Side-chain swaps in a minibinder against a DUF7718 protein

The target was a DUF7718 domain-containing protein from Chloroflexota. Its site combined a stretch of beta sheet, an adjoining loop and one face of a helix.

Target sequence: MSETQFIVYLDEAQRNRYRHWHIWRFGEITGFLIQYEAFINEQWYPVVRYDATHGQPHRDVLHPDGSQSKEMYSYYNNAEVVTIGKQDIFRNWQQYRASFEREMER

Starting minibinder, 93 residues: GVNIGFDSDNLTPEEFERQALAAIGKEVTITDRSGKVRRVRPSLLDMDVDDDFSFAVFELTDLDTGEYSYLAVFQLKGEPPTFNLNPYRPRAQ

Structure prediction before any mutation:
């Protein structure tokens, strides 16, 4: 078993980052977390999370009111979803941030 | 900014992977975000390559100070690699 964890900032101001965590067992990824986090009003918020809680990979879009919107990636393995999640966050974090901020204003 | 041996052209997945692996352990000189010149030795933490999106994440240890940072190298289809270096920090151990 091995475990890998790190954080990468997405912008120069260091107000946007993703968190990477995974556990490697028996030649495969058996648990993972890829999470976009936004620094807003002096606080870090999780905004988008890819993980395999309960055995199936999925994406959660987290809302300021504490609710979540879930999309399943049932036909993908964990390693594929780790890559999908990083690609999604790299391409779209600004849109995720803007949506989260708009929701905070309600 | 911070290139540790990647070509500046759009790379195939195979070229990206080869260059990421070739960077491991090779001492290079970089200039960090603050303008400080550092002698670093990369180690590879994570990598995946694909026609649409390739990435690699390195830990860059400053050989003179022991401080470290993470360097993320991302490449979207049809674009050259981009490099995003975190601020340097002391070891937590």

On the target, the strand carrying F6 to Y9 led into the loop from L10 to Q14, while the helix presented T83, K86, Q87, F90 and R91. The binder met this surface with its own strands and loops. All structures and changes in binding described here were computed, not measured. Each candidate was made by swapping binder residues in the current lead, the best design so far, and was compared with it.

1. L45->Y and D46->N changed neighbours that both rested on target F6, with D46 also forming a salt bridge to target K86. The candidate was predicted to bind more weakly. It could not be placed reliably, so crowding by tyrosine and loss of the charge pair are only possible explanations.

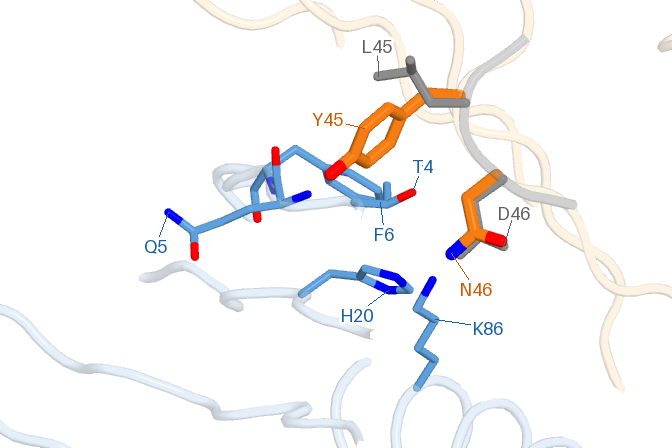
L45->Y and D46->N overlaid on the earlier pose, with old side chains gray, new ones orange and target T4, Q5, F6, H20 and K86 blue. Throughout, dashed lines are the polar contacts of just the one model drawn; only those that persist from model to model count as bonds in the text.

2. D46->V replaced the same aspartate, while N86->V replaced a loop asparagine that hydrogen-bonded to the backbone of target I7 and Y9. Predicted binding weakened, and the pose was uncertain. Valine's side chain can form neither salt bridges nor hydrogen bonds, so either swap could have been responsible.

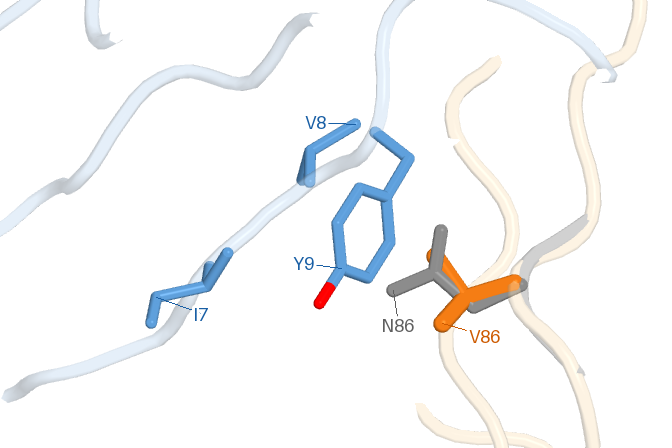
N86->V overlaid on the earlier pose, beside target I7, V8 and Y9.

3. L76->Q exchanged a strand leucine lying against target R91. This swap alone gave a design predicted to bind more weakly. No dependable pose emerged, but a polar amide probably suited the hydrocarbon stem of that arginine less well than leucine had.

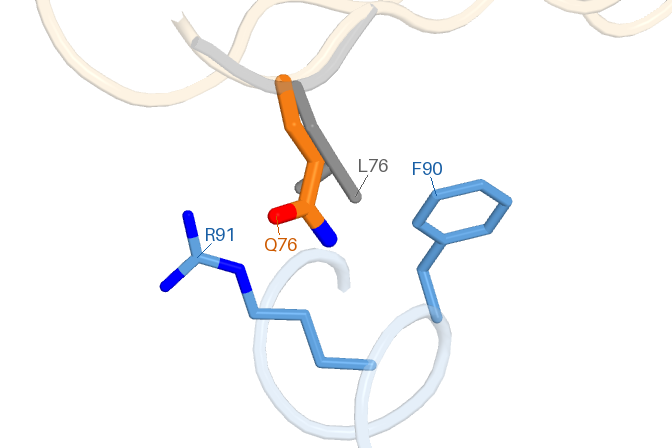
L76->Q superimposed on the earlier pose, near target F90 and R91.

4. D48->P altered a strand residue hydrogen-bonded to target T83, and F74->Y added a hydroxyl to a ring touching target F90. The pair was predicted to bind more weakly, with no trustworthy placement. Proline may have distorted the strand, or the hydroxyl may have been costly to bury.

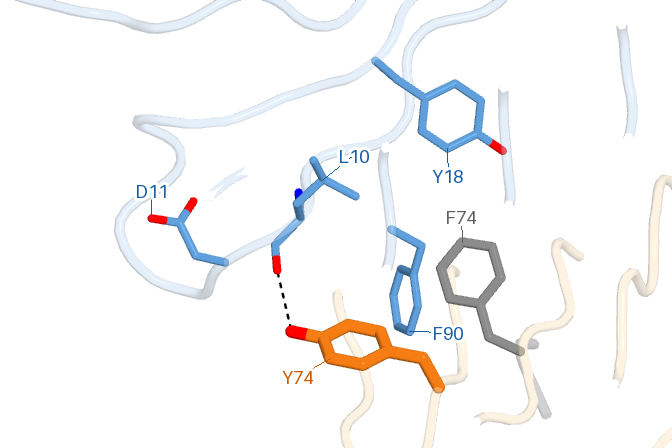
F74->Y with target L10, D11, Y18 and F90.

5. N84->D put a charge on a strand residue that hydrogen-bonded to the backbone of target Y9. The prediction was for weaker binding, so the starting design remained the current lead. The new geometry was unresolved, but aspartate lacks asparagine's hydrogen-bond donor and may have been awkward to bury here.

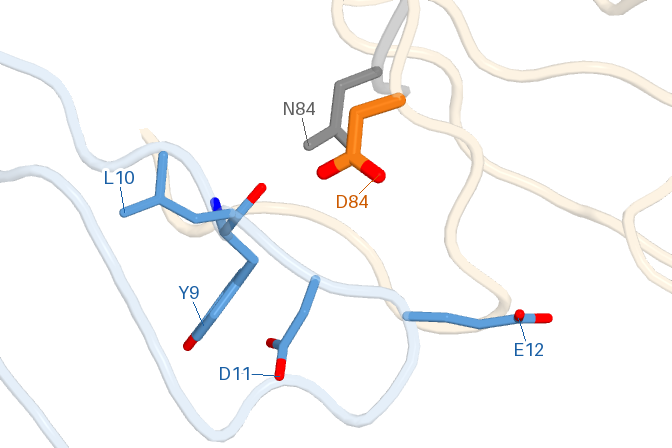
N84->D beside target Y9, L10, D11 and E12.

6. Y70->E replaced a strand tyrosine that leaned on target F6. The candidate was predicted to bind far more tightly and became the current lead. Glutamate only grazed target F6 and I7. Elsewhere, binder D48 gained a salt bridge to target K86, binder F53 traded target F90 for T83, and binder R33 lost its hydrogen bond to target E12. Removing the bulky ring may have let the whole binder settle differently.

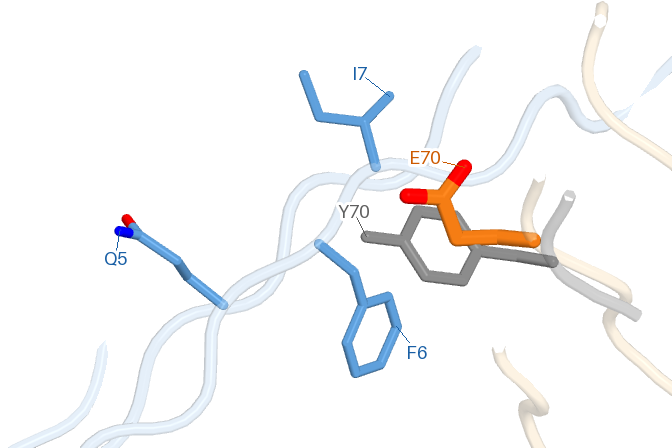
Y70->E beside target Q5, F6 and I7.

7. D48->L removed the aspartate bonded to target T83 and K86, and E70->Q neutralised the glutamate skimming target F6 and I7. Predicted binding fell sharply. L48 touched target T83 and Q87, and Q70 hydrogen-bonded to the backbone of target I7, while binder A72 left target V8. Losing the polar links to the helix plausibly outweighed the new bond, although neither swap was tested alone.

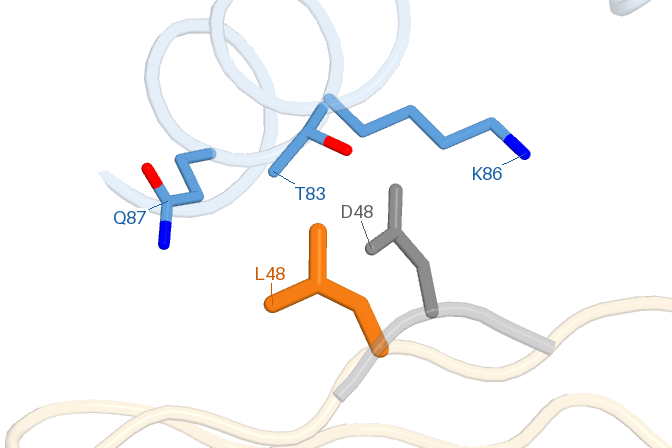
D48->L with target T83, K86 and Q87.

8. S69->D and A92->E introduced acids at a strand and a loop position, neither in steady contact with the target. The design was predicted to bind far more weakly. It had no reliable pose, and the contacts did not explain the loss.

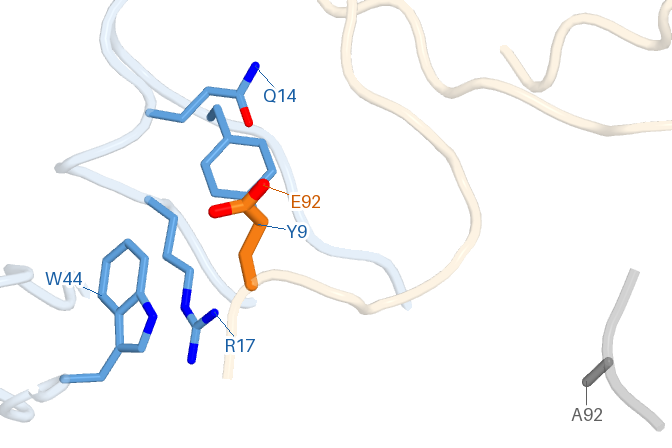
A92->E overlaid on the earlier pose, with target Y9, Q14, R17 and W44.

9. D52->H changed a loop residue that brushed target Q87 and R91, while F74->L removed the ring against target F90. Much weaker binding was predicted. With the placement uncertain, the loss could not be assigned to either the altered loop charge or the reshaped hydrophobic contact.

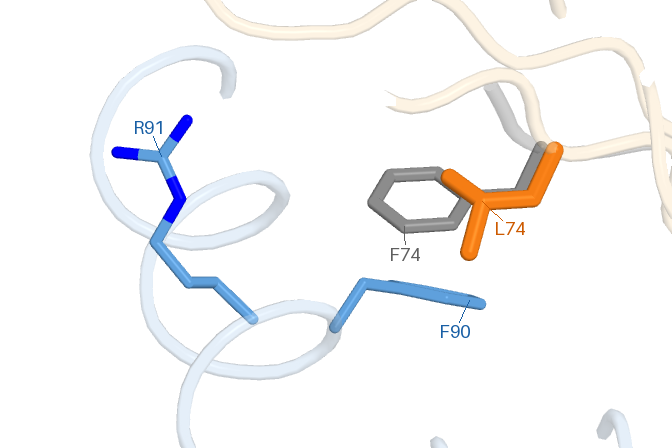
F74->L superimposed on the earlier pose, near target F90 and R91.

10. L76->F enlarged a leucine that by now scarcely reached target R91, and Y88->F changed a loop residue with no stable target contact. This candidate was predicted to bind more tightly, and both swaps were carried forward. F76 lay against target F90 and R91, and binder F55 picked up target F6, while F88 still had no steady partner. Fuller packing against the helix is the likelier reason, though the two swaps were not separated.

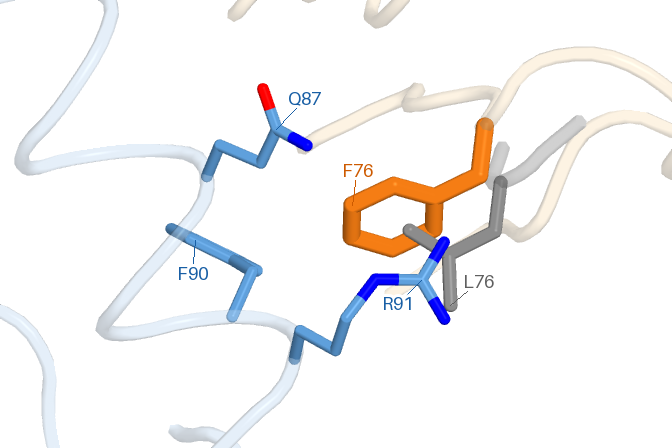
L76->F with target Q87, F90 and R91.

11. D48->L, at the partner of target T83 and K86, was combined with N84->D, at a residue now only lightly touching target V8, Y9 and L10. The combination was predicted to bind more weakly. L48 still touched both helix residues but made neither the hydrogen bond nor the salt bridge, and D84 remained marginal. Both swaps may have contributed, since N84->D alone had been unfavourable.

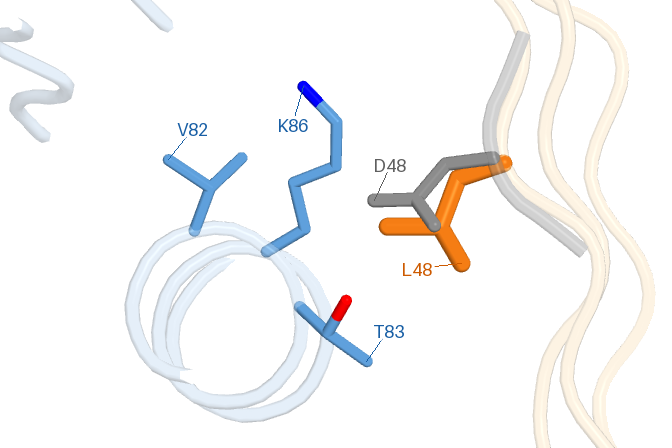
D48->L beside target V82, T83 and K86.

12. N86->S shortened the asparagine that bonded to the backbone of target I7 and Y9 and also rested against the latter. Modelled binding was weaker. Serine retained only the hydrogen bond to target Y9. This suggests that the amide mattered because it could both donate and accept hydrogen bonds, bridging two points on the target strand.

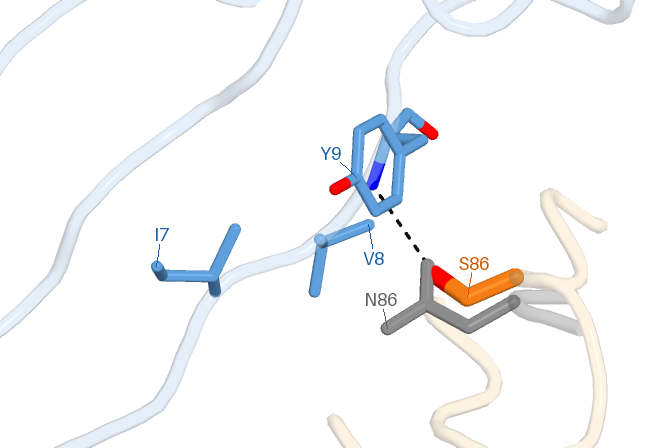
N86->S alongside target I7, V8 and Y9.

13. F74->I replaced the ring on target F90, and N84->L replaced the amide loosely adjoining target V8, Y9 and L10. The result was predicted to bind more tightly and became the current lead. I74 kept its contact, while L84 nestled against target V8, L10 and F90. Leucine probably matched this hydrophobic patch better, although isoleucine may also have helped by making room.

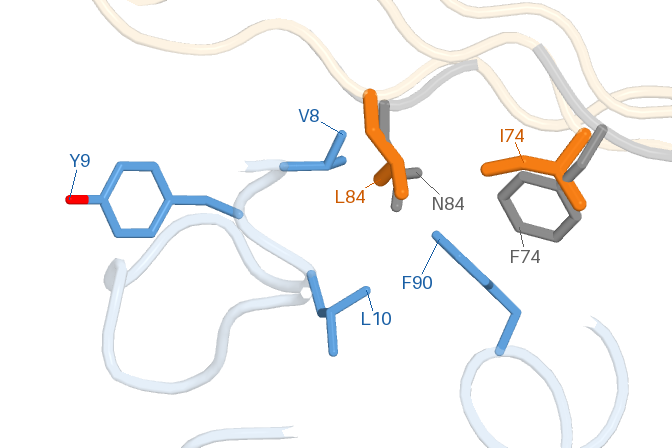
F74->I and N84->L among target V8, Y9, L10 and F90.

14. I74->K changed the residue against target F90, and E79->R reversed a loop charge paired with target R91. The candidate was predicted to bind far more weakly. K74 still touched target F90, but R79 had no steady contact, and binder D48 lost its bonds to target T83 and K86. Despite some added packing elsewhere, positive charge probably sat poorly opposite an already basic helix.

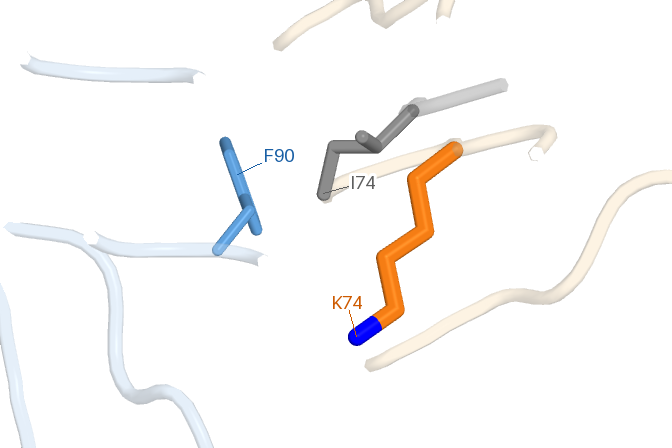
I74->K against target F90.

15. I74->V trimmed the side chain on target F90, while P87->K replaced a loop proline touching target Y9 and Q14. Predicted binding was essentially unchanged, and the current lead was kept. V74 still reached target F90, and K87 retained only target Q14. Both swaps seemed tolerated, unless opposing effects cancelled.

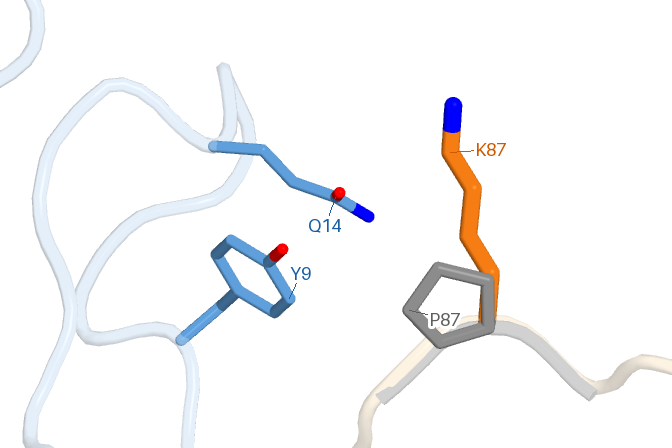
P87->K with target Y9 and Q14.

16. F76->S took away the ring spanning target Q87, F90 and R91. The serine variant was predicted to bind more weakly. S76 made no lasting contact, and a new contact between binder F53 and target F90 evidently did not compensate. This single swap supported the idea that position 76 needed hydrophobic bulk to reach the helix.

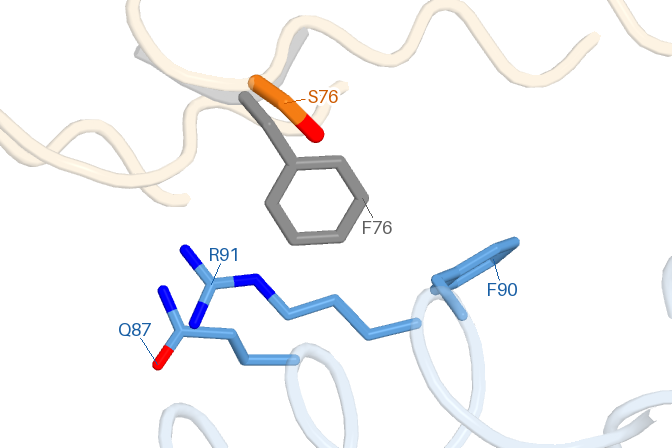
F76->S near target Q87, F90 and R91.

17. F83->Y altered a strand residue with no regular target contact, and N86->F replaced the asparagine bonded to the backbone of target I7 and Y9. Binding was predicted to be much weaker. Y83 gained no contact, while F86 lay on target Y9 without either hydrogen bond. As with serine, the missing bonds are a likely cause, though an effect of Y83 cannot be excluded.

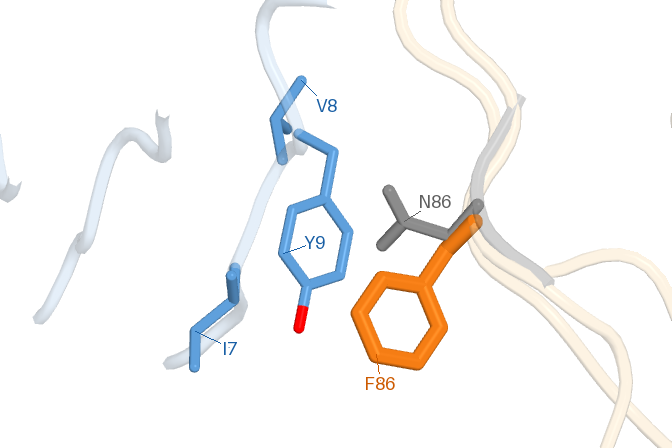
N86->F alongside target I7, V8 and Y9.

18. R33->E reversed the charge of a loop residue that bonded to the backbone of target D11 and touched target E12, and L84->D replaced the leucine among target V8, L10 and F90. The design was predicted to bind far more weakly. It adopted a different pose, with E33 disengaged and D84 just brushing target Y9. Repulsion from the acidic target loop and a charge at the hydrophobic patch could each have displaced it.

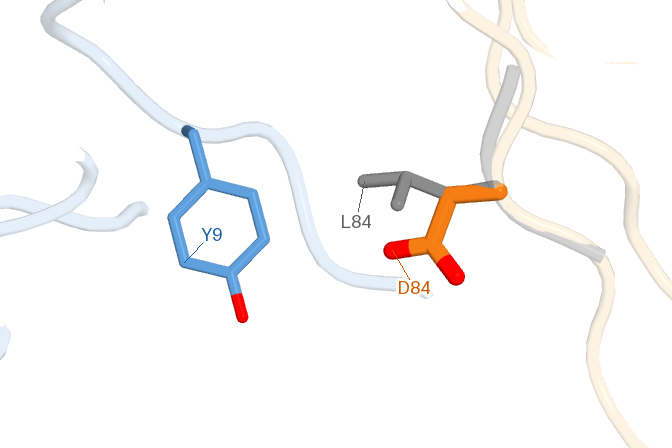
L84->D near target Y9, with the old binder overlaid on the new pose.

The best design was candidate 13, carrying Y70->E, F74->I, L76->F, N84->L and Y88->F. It was predicted to bind far more tightly than the start, and its interface was modelled with confidence.

Final sequence: GVNIGFDSDNLTPEEFERQALAAIGKEVTITDRSGKVRRVRPSLLDMDVDDDFSFAVFELTDLDTGEYSELAVIQFKGEPPTFLLNPFRPRAQ

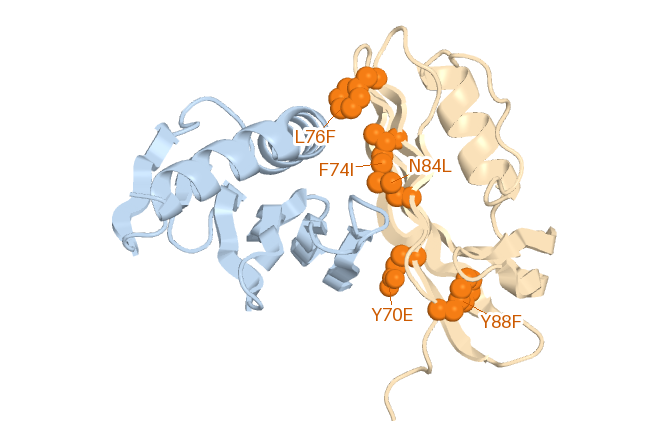
The final complex, with the target pale blue, the binder pale orange and side chains that differ from the start as orange spheres.

The predictions favoured a hydrophobic centre bordered by specific polar contacts. Binder L45, F55 and V57 covered target F6, leucine at 84 met target V8, L10 and F90, and phenylalanine at 76 lay along the helix. Isoleucine or valine appeared adequate at binder position 74. At position 70, a lightly contacting glutamate was strongly preferred to tyrosine, so bulk did not help everywhere.

Around that centre, the favoured designs kept binder N86 to bridge the backbone of target I7 and Y9, and binder R33 beside the acidic loop. They also faced the basic helix with acids, pairing binder D46 and D48 with target K86 and binder E79 with target R91, although the evidence for these charged positions came from paired swaps. The predictions argued against removing those acids, adding positive charge opposite the helix, placing a polar residue at binder position 76 or aspartate at 84, and giving up the asparagine at 86.